The target is a DUF4251 domain-containing protein from Alistipes indistinctus. Its site consists of an exposed strand edge and neighbouring loops rich in glycine and hydrophobic residues.

Target sequence: MIRNMILVGLLGLFFTGVTAQTADNRKAVRKAERAQRQQERQALDRLYHNEAVQALDKRFFMMQTDRMMLRGGQVALVDPTTNFVSLNGETATVQVGFNAASAGMNGLGGITVQGTASDITMRTDKKGYVFFDMNVVGIGISAAVEITLFPGNNSASVTVLPNFNMNRVTLEGKLIPYDGSAVIEGAPY

Starting minibinder, 63 residues: DEIRLLKDDNGRYYLYYSDPENNGSIAIWFDEDIFEELKKYSDEEKKEFLFEFLKEFSLPLSQ

In silico complex, binder last:
Amino acid sequence: MIRNMILVGLLGLFFTGVTAQTADNRKAVRKAERAQRQQERQALDRLYHNEAVQALDKRFFMMQTDRMMLRGGQVALVDPTTNFVSLNGETATVQVGFNAASAGMNGLGGITVQGTASDITMRTDKKGYVFFDMNVVGIGISAAVEITLFPGNNSASVTVLPNFNMNRVTLEGKLIPYDGSAVIEGAPY
Amino acid sequence: DEIRLLKDDNGRYYLYYSDPENNGSIAIWFDEDIFEELKKYSDEEKKEFLFEFLKEFSLPLSQ
């Protein structure tokens, strides 16, 4: 804790302007504290990035999403507890939903696909982007899942390409270690 | 294989399709009006609805 270090260097200032120098010292201390909080946030972001890389590598991750990218560049907000891609070993779940409160698109609330992940590939490019691809094979359907983890934090993008129609879905959010309690699955037991 | 029409503890309505011989399943969520109509369907009709719905599924699009 770096308390009082700035005040020590101001010994010869007892003539005039002492009040102004005191205000300048407090401003300087607040500026230093703000800069330290920024450095701490950047360190946390790097930690989250490393956790996300390890989660992908271990096939033990949750990709929670809060934005859906629409045609024409528009973005729809979605609920990350019901919009996610997860992998726990070989079992993948892909869930895309508009919350029950809206029911939205002619009564559709969402779709949940669970199946076996196969054809997993993972690579990191020169800029630090991590690309993780898999196929999710369910019952009578499959989907290609393409995840991009951004450098420096746990922000990520996912594109889902189902075999049962020609629409692809692109969502953005955060990639974290697998946590089944972080989501509400739309599949019964 | 198995197809079921279910309501969960969160008040959501599902058409759920699973295969005990595979490790896969699919569910679609919808409102109560669609759920009540689907109650009248046979299991084969429910399966047909599911896969026809998936073929026609599209996300909302704006401009």

The binder's third strand pairs with the target's backbone between Gly109 and Gln114, while its second helix lies against target Met105, Leu108, Ile111 and Phe164. All structures and outcomes here are computed, and none has been confirmed by experiment. Each mutant is built on and compared with the reference, the best design so far.

What does I28Y/I34T do, in the third strand and first helix? Predicted affinity decreases sharply. Binder Ile28 rested on target Ile111, and binder Ile34 on target Gly107, but the mutant cannot be placed reliably. Crowding by tyrosine or the polarity of threonine could be responsible.

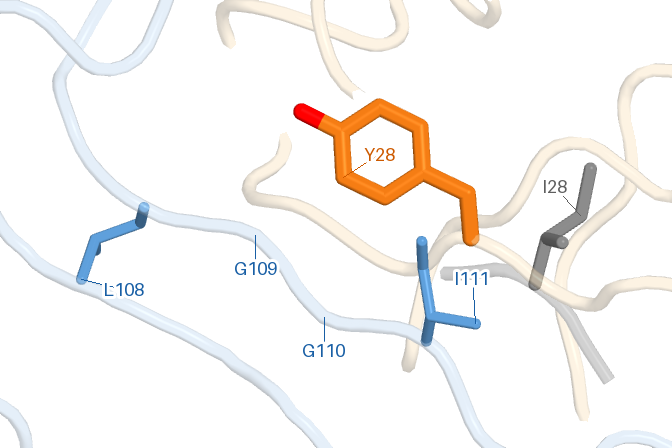
I28Y, with the old side chain gray, the new one orange, and target Leu108 to Ile111 blue. Throughout, dashed lines are the polar contacts of just the one model drawn; a bond that most other predictions lack is treated as absent in the text.

How does S18H/N23R fare, in the second and third strands? It is predicted to be deleterious. Binder Ser18 only grazed target Ile139, as binder Asn23 did target Thr91 and Thr116. With no dependable model of the mutant complex, such faint contacts leave the cause unclear.

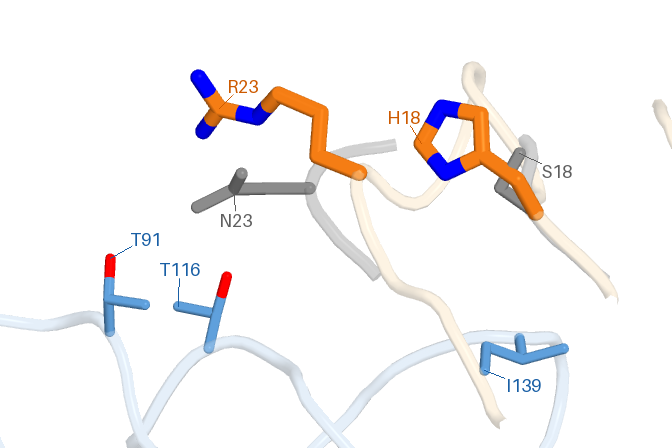
S18H/N23R near target Thr91, Thr116 and Ile139.

What about L6M/W29Q, in the first and third strands? The pair is predicted to be strongly deleterious, and the binding mode becomes uncertain. Binder Leu6 touched target Pro188, while binder Trp29 covered target Gln95, Gly97, Gly109, Gly110 and Gly186. Glycines expose flat backbone that suits a broad ring, so losing tryptophan is a plausible cause, though neither edit is tested alone.

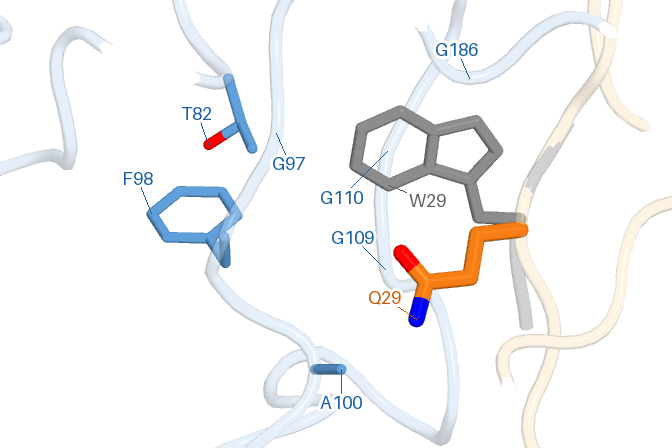
W29Q laid onto the earlier design's pose, with target Gly97, Gly109, Gly110 and Gly186.

What follows from R12K/D31P, in the second strand and a loop? Predicted affinity decreases steeply, and no convincing placement emerges. Binder Arg12 hardly reached the target, but binder Asp31 made a backbone hydrogen bond with target Gly107. Proline lacks an amide hydrogen and restricts the backbone, which may disrupt that pairing.

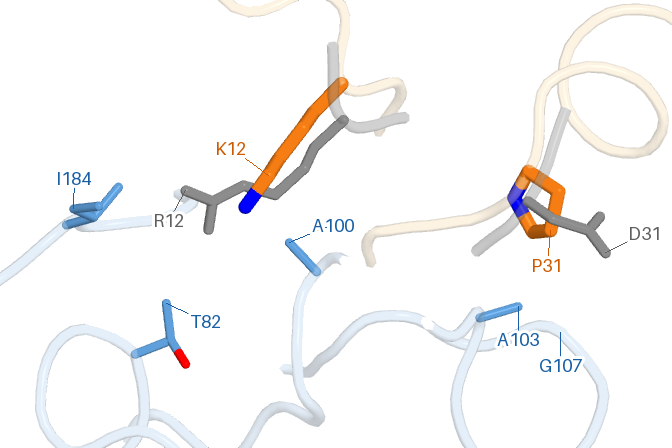
R12K/D31P with target Thr82, Gly107 and Ile184.

Does A27S, in the third strand, make a difference? It is predicted to be beneficial and becomes the reference. Binder Ser27 keeps alanine's backbone pairing with target Thr112 and adds a hydrogen bond to the backbone of target Gly186, a likely source of the gain. Binder Leu59 also picks up target Phe98.

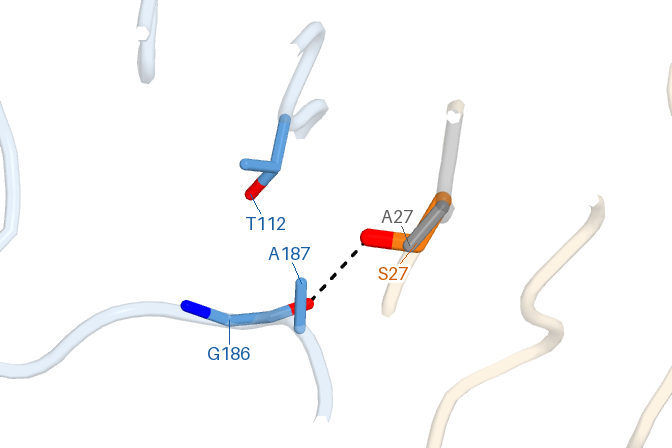
A27S beside target Thr112, Gly186 and Ala187.

And S25A, on the same strand? Predicted affinity decreases. Backbone pairing with target Gln114 survives, while binder Leu59 loses target Phe98. The local contacts do not explain why the hydroxyl matters.

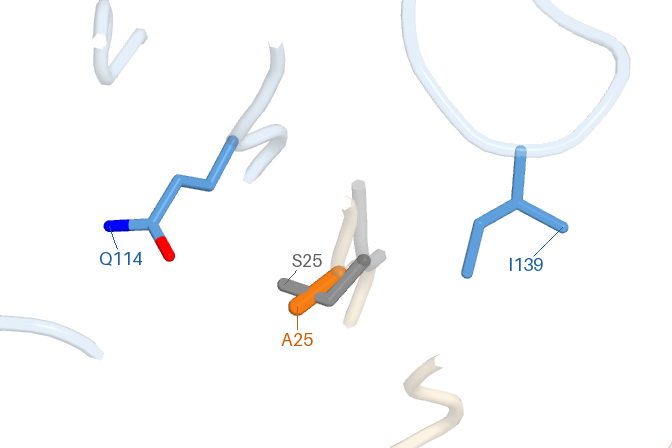
S25A with target Gln114 and Ile139.

What happens when Q63N shortens the binder's last side chain? The edit is predicted to be neutral and is not kept. Neither amide holds a lasting contact with the target here.

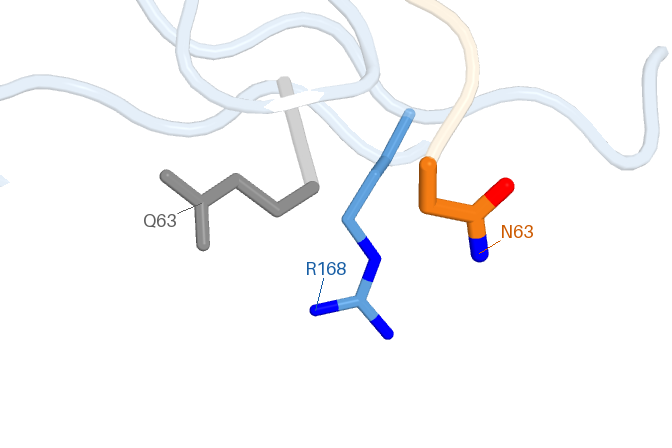
Q63N near target Arg168, with the old binder laid onto the new pose.

How does Y16R/G24S/F53Y/S62A perform, spanning the sheet, second helix and tail? Predicted affinity increases, and all four edits enter the reference. Where binder Phe53 leaned on target Leu108 and Ile111, tyrosine meets target Met105 and hydrogen-bonds to the backbone of Gly109 and Gly110. Binder Arg16 trades tyrosine's packing on target Ala187 and Pro188 for a hydrogen bond to the Gly186 backbone, which binder Ser27 releases. Binder Ser24 settles against target Gly138, while binder Ala62 remains peripheral. Satisfying exposed backbone may help, but no single edit can be credited.

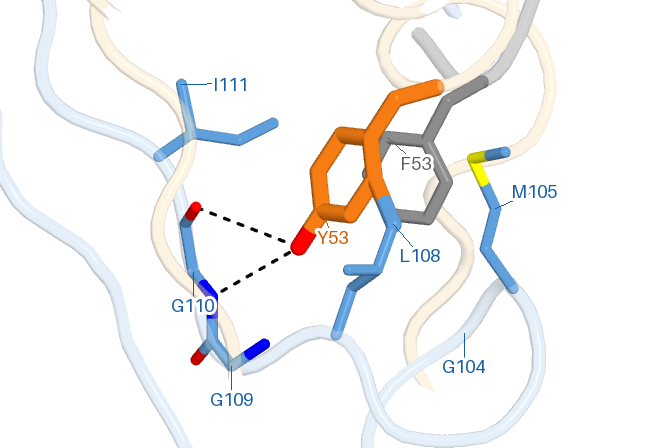
F53Y among target Met105, Leu108, Gly109, Gly110 and Ile111.

What if Y17I/F57L swaps rings for branched chains in the second strand and second helix? This mutant is predicted to be deleterious. Binder position 17 still touches target Ile139. Binder Leu57 keeps target Ile111 and gains Met105, but lacks phenylalanine's contact with Gly110 and backbone hydrogen bond to Asn165. The third strand also loses some packing, suggesting that the smaller side chains fill the interface less well.

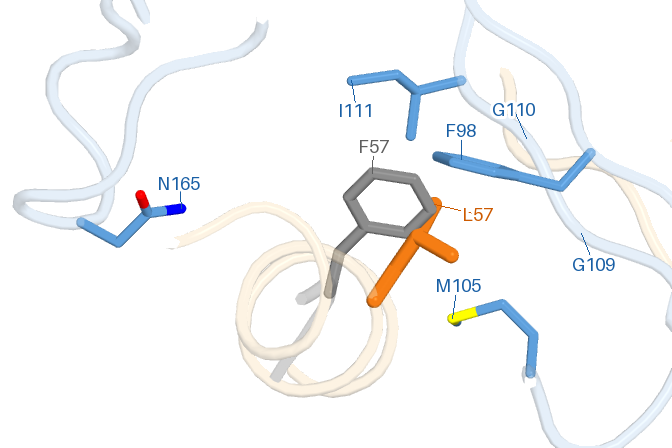
F57L with target Met105, Gly110, Ile111 and Asn165.

Where does Y17W/P60I lead, in the same strand and helix? It is predicted to be beneficial and is carried forward. Binder Trp17 extends tyrosine's coverage from target Ile139 to Gly140. Binder Ile60 lies against target Met105, whereas proline only brushed Leu70. Elsewhere, binder Trp29 gains target Gly186 as binder Tyr14 and Arg16 lose contacts there. More buried nonpolar surface, or removing proline from a helix, could account for the gain.

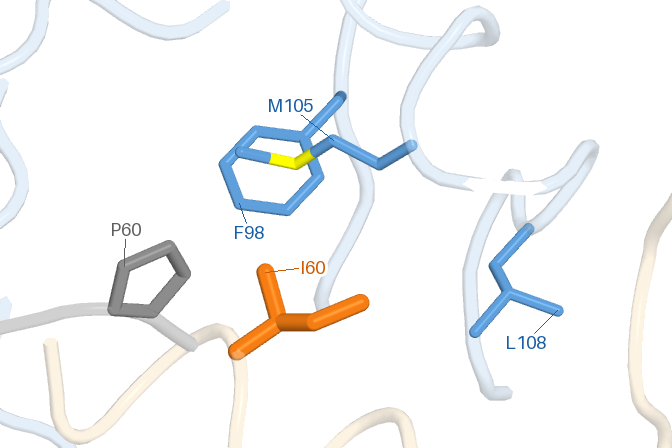
P60I near target Phe98, Met105 and Leu108.

What comes of S58L/L61V, both in the second helix? Predicted affinity increases, giving a new reference. Binder Ser58 touched target Phe164 and hydrogen-bonded to Asn165; leucine gives up that bond and spans target Pro162 and Phe164. Binder Val61 preserves leucine's contacts with target Met68, Phe98 and Val169. Binder Leu54 also reaches target Ile141, so the helix may sit more snugly on this hydrophobic surface.

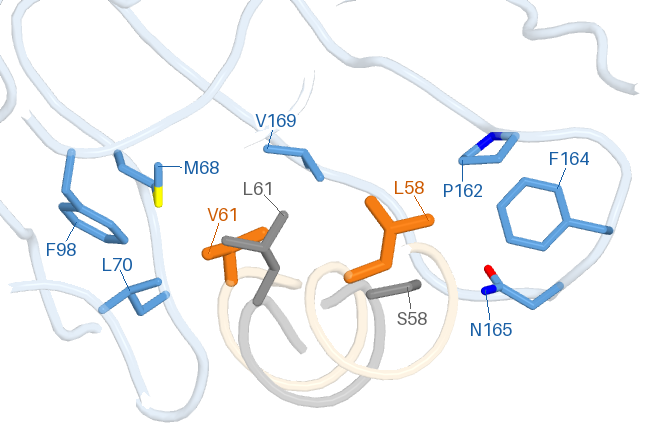
S58L/L61V with target Met68, Phe98, Pro162, Phe164 and Val169.

How about L58K/Q63G, in that helix and the tail? Predicted affinity decreases. Binder Lys58 leaves target Pro162 and Phe164 for the polar Asn165 and Asn167. In the current reference, binder Gln63 contacts target Met69 and hydrogen-bonds with Arg168 and Thr170, whereas glycine merely skims Arg71. Either loss could matter.

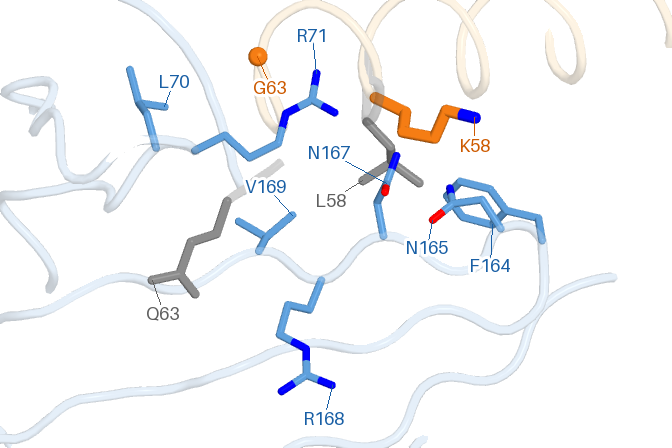
L58K/Q63G with target Arg71, Phe164, Asn165, Asn167 and Arg168.

What is the effect of I28S, in the third strand? It is predicted to be deleterious. Both residues make only glancing contact with target Gly110 and Ile111, yet binder Trp17, Asn23 and Trp29 all lose contacts, even as binder Arg16 gains some. Isoleucine favors strands and may support the binder's shape, a role the earlier tyrosine might have been too bulky to fill.

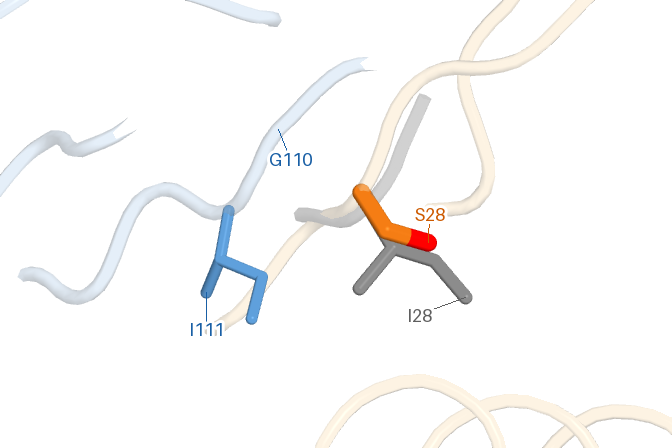
I28S beside target Gly110 and Ile111.

Does adding a hydroxyl through F51Y, in the second helix, matter? It is predicted to be neutral, and the reference stands. Binder Phe51 lay against target Gly140 and Ile141; tyrosine instead hydrogen-bonds to the Gly140 backbone, and binder Leu54 loses target Ile141. The new bond may just offset the lost packing.

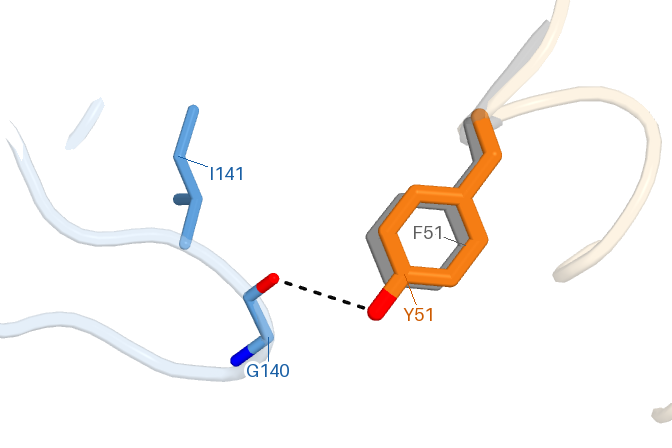
F51Y next to target Gly140 and Ile141.

What does Y14V/Q63N bring, in the second strand and tail? Predicted affinity is essentially unchanged, and neither edit is kept. Binder Val14 abandons tyrosine's contacts with target Gly186, Ala187 and Pro188, although binder Asp8 and Asn10 reach the same loop and may compensate. Binder Asn63 reproduces glutamine's contacts with target Met69, Arg168 and Thr170.

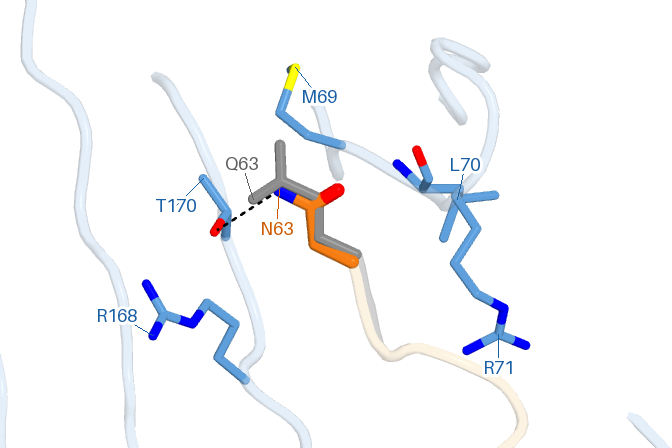
Q63N with target Met69, Arg168 and Thr170.

The best design overall is Y16R/Y17W/G24S/A27S/F53Y/S58L/P60I/L61V/S62A, with a confidently modelled interface and predicted affinity far above that of the start.

Final sequence: DEIRLLKDDNGRYYLRWSDPENNSSISIWFDEDIFEELKKYSDEEKKEFLFEYLKEFLLIVAQ

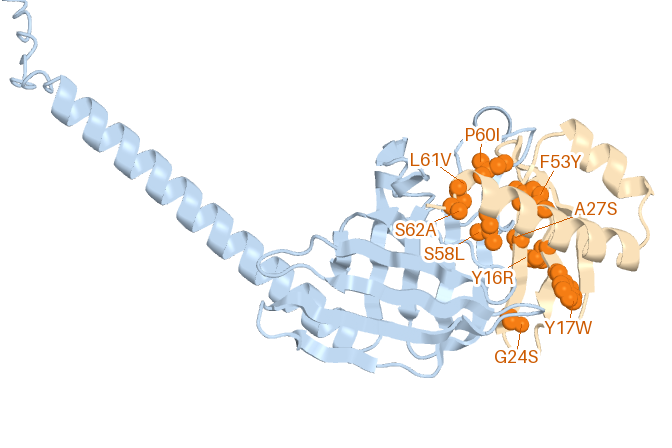
The final complex, with the target pale blue, the binder pale orange, and side chains that differ from the start as orange spheres.

The predictions favor a binder whose residues 25 to 31 pair with the target's backbone between Gly107 and Gln114, with serines at 25 and 27, isoleucine at 28, and a broad ring at 29 over the glycine-rich surface. Judging from combined edits, they also favor aromatic side chains nearby: binder Trp17 on target Ile139 and Gly140, binder Phe57 on target Gly110 and Ile111, and binder Tyr53 offering a hydroxyl to exposed backbone. Nonpolar residues at binder positions 58, 60 and 61 suit the hydrophobic surface around target Phe164, Met105 and Phe98.

There appears to be latitude at binder position 14, for phenylalanine or tyrosine at 51, and for either amide at 63. The predictions disfavor alanine at 25 and serine at 28. With less certainty about individual causes, they also argue against tyrosine at 28, removing the rings at 17, 29 or 57, proline at 31, lysine at 58 and glycine at 63.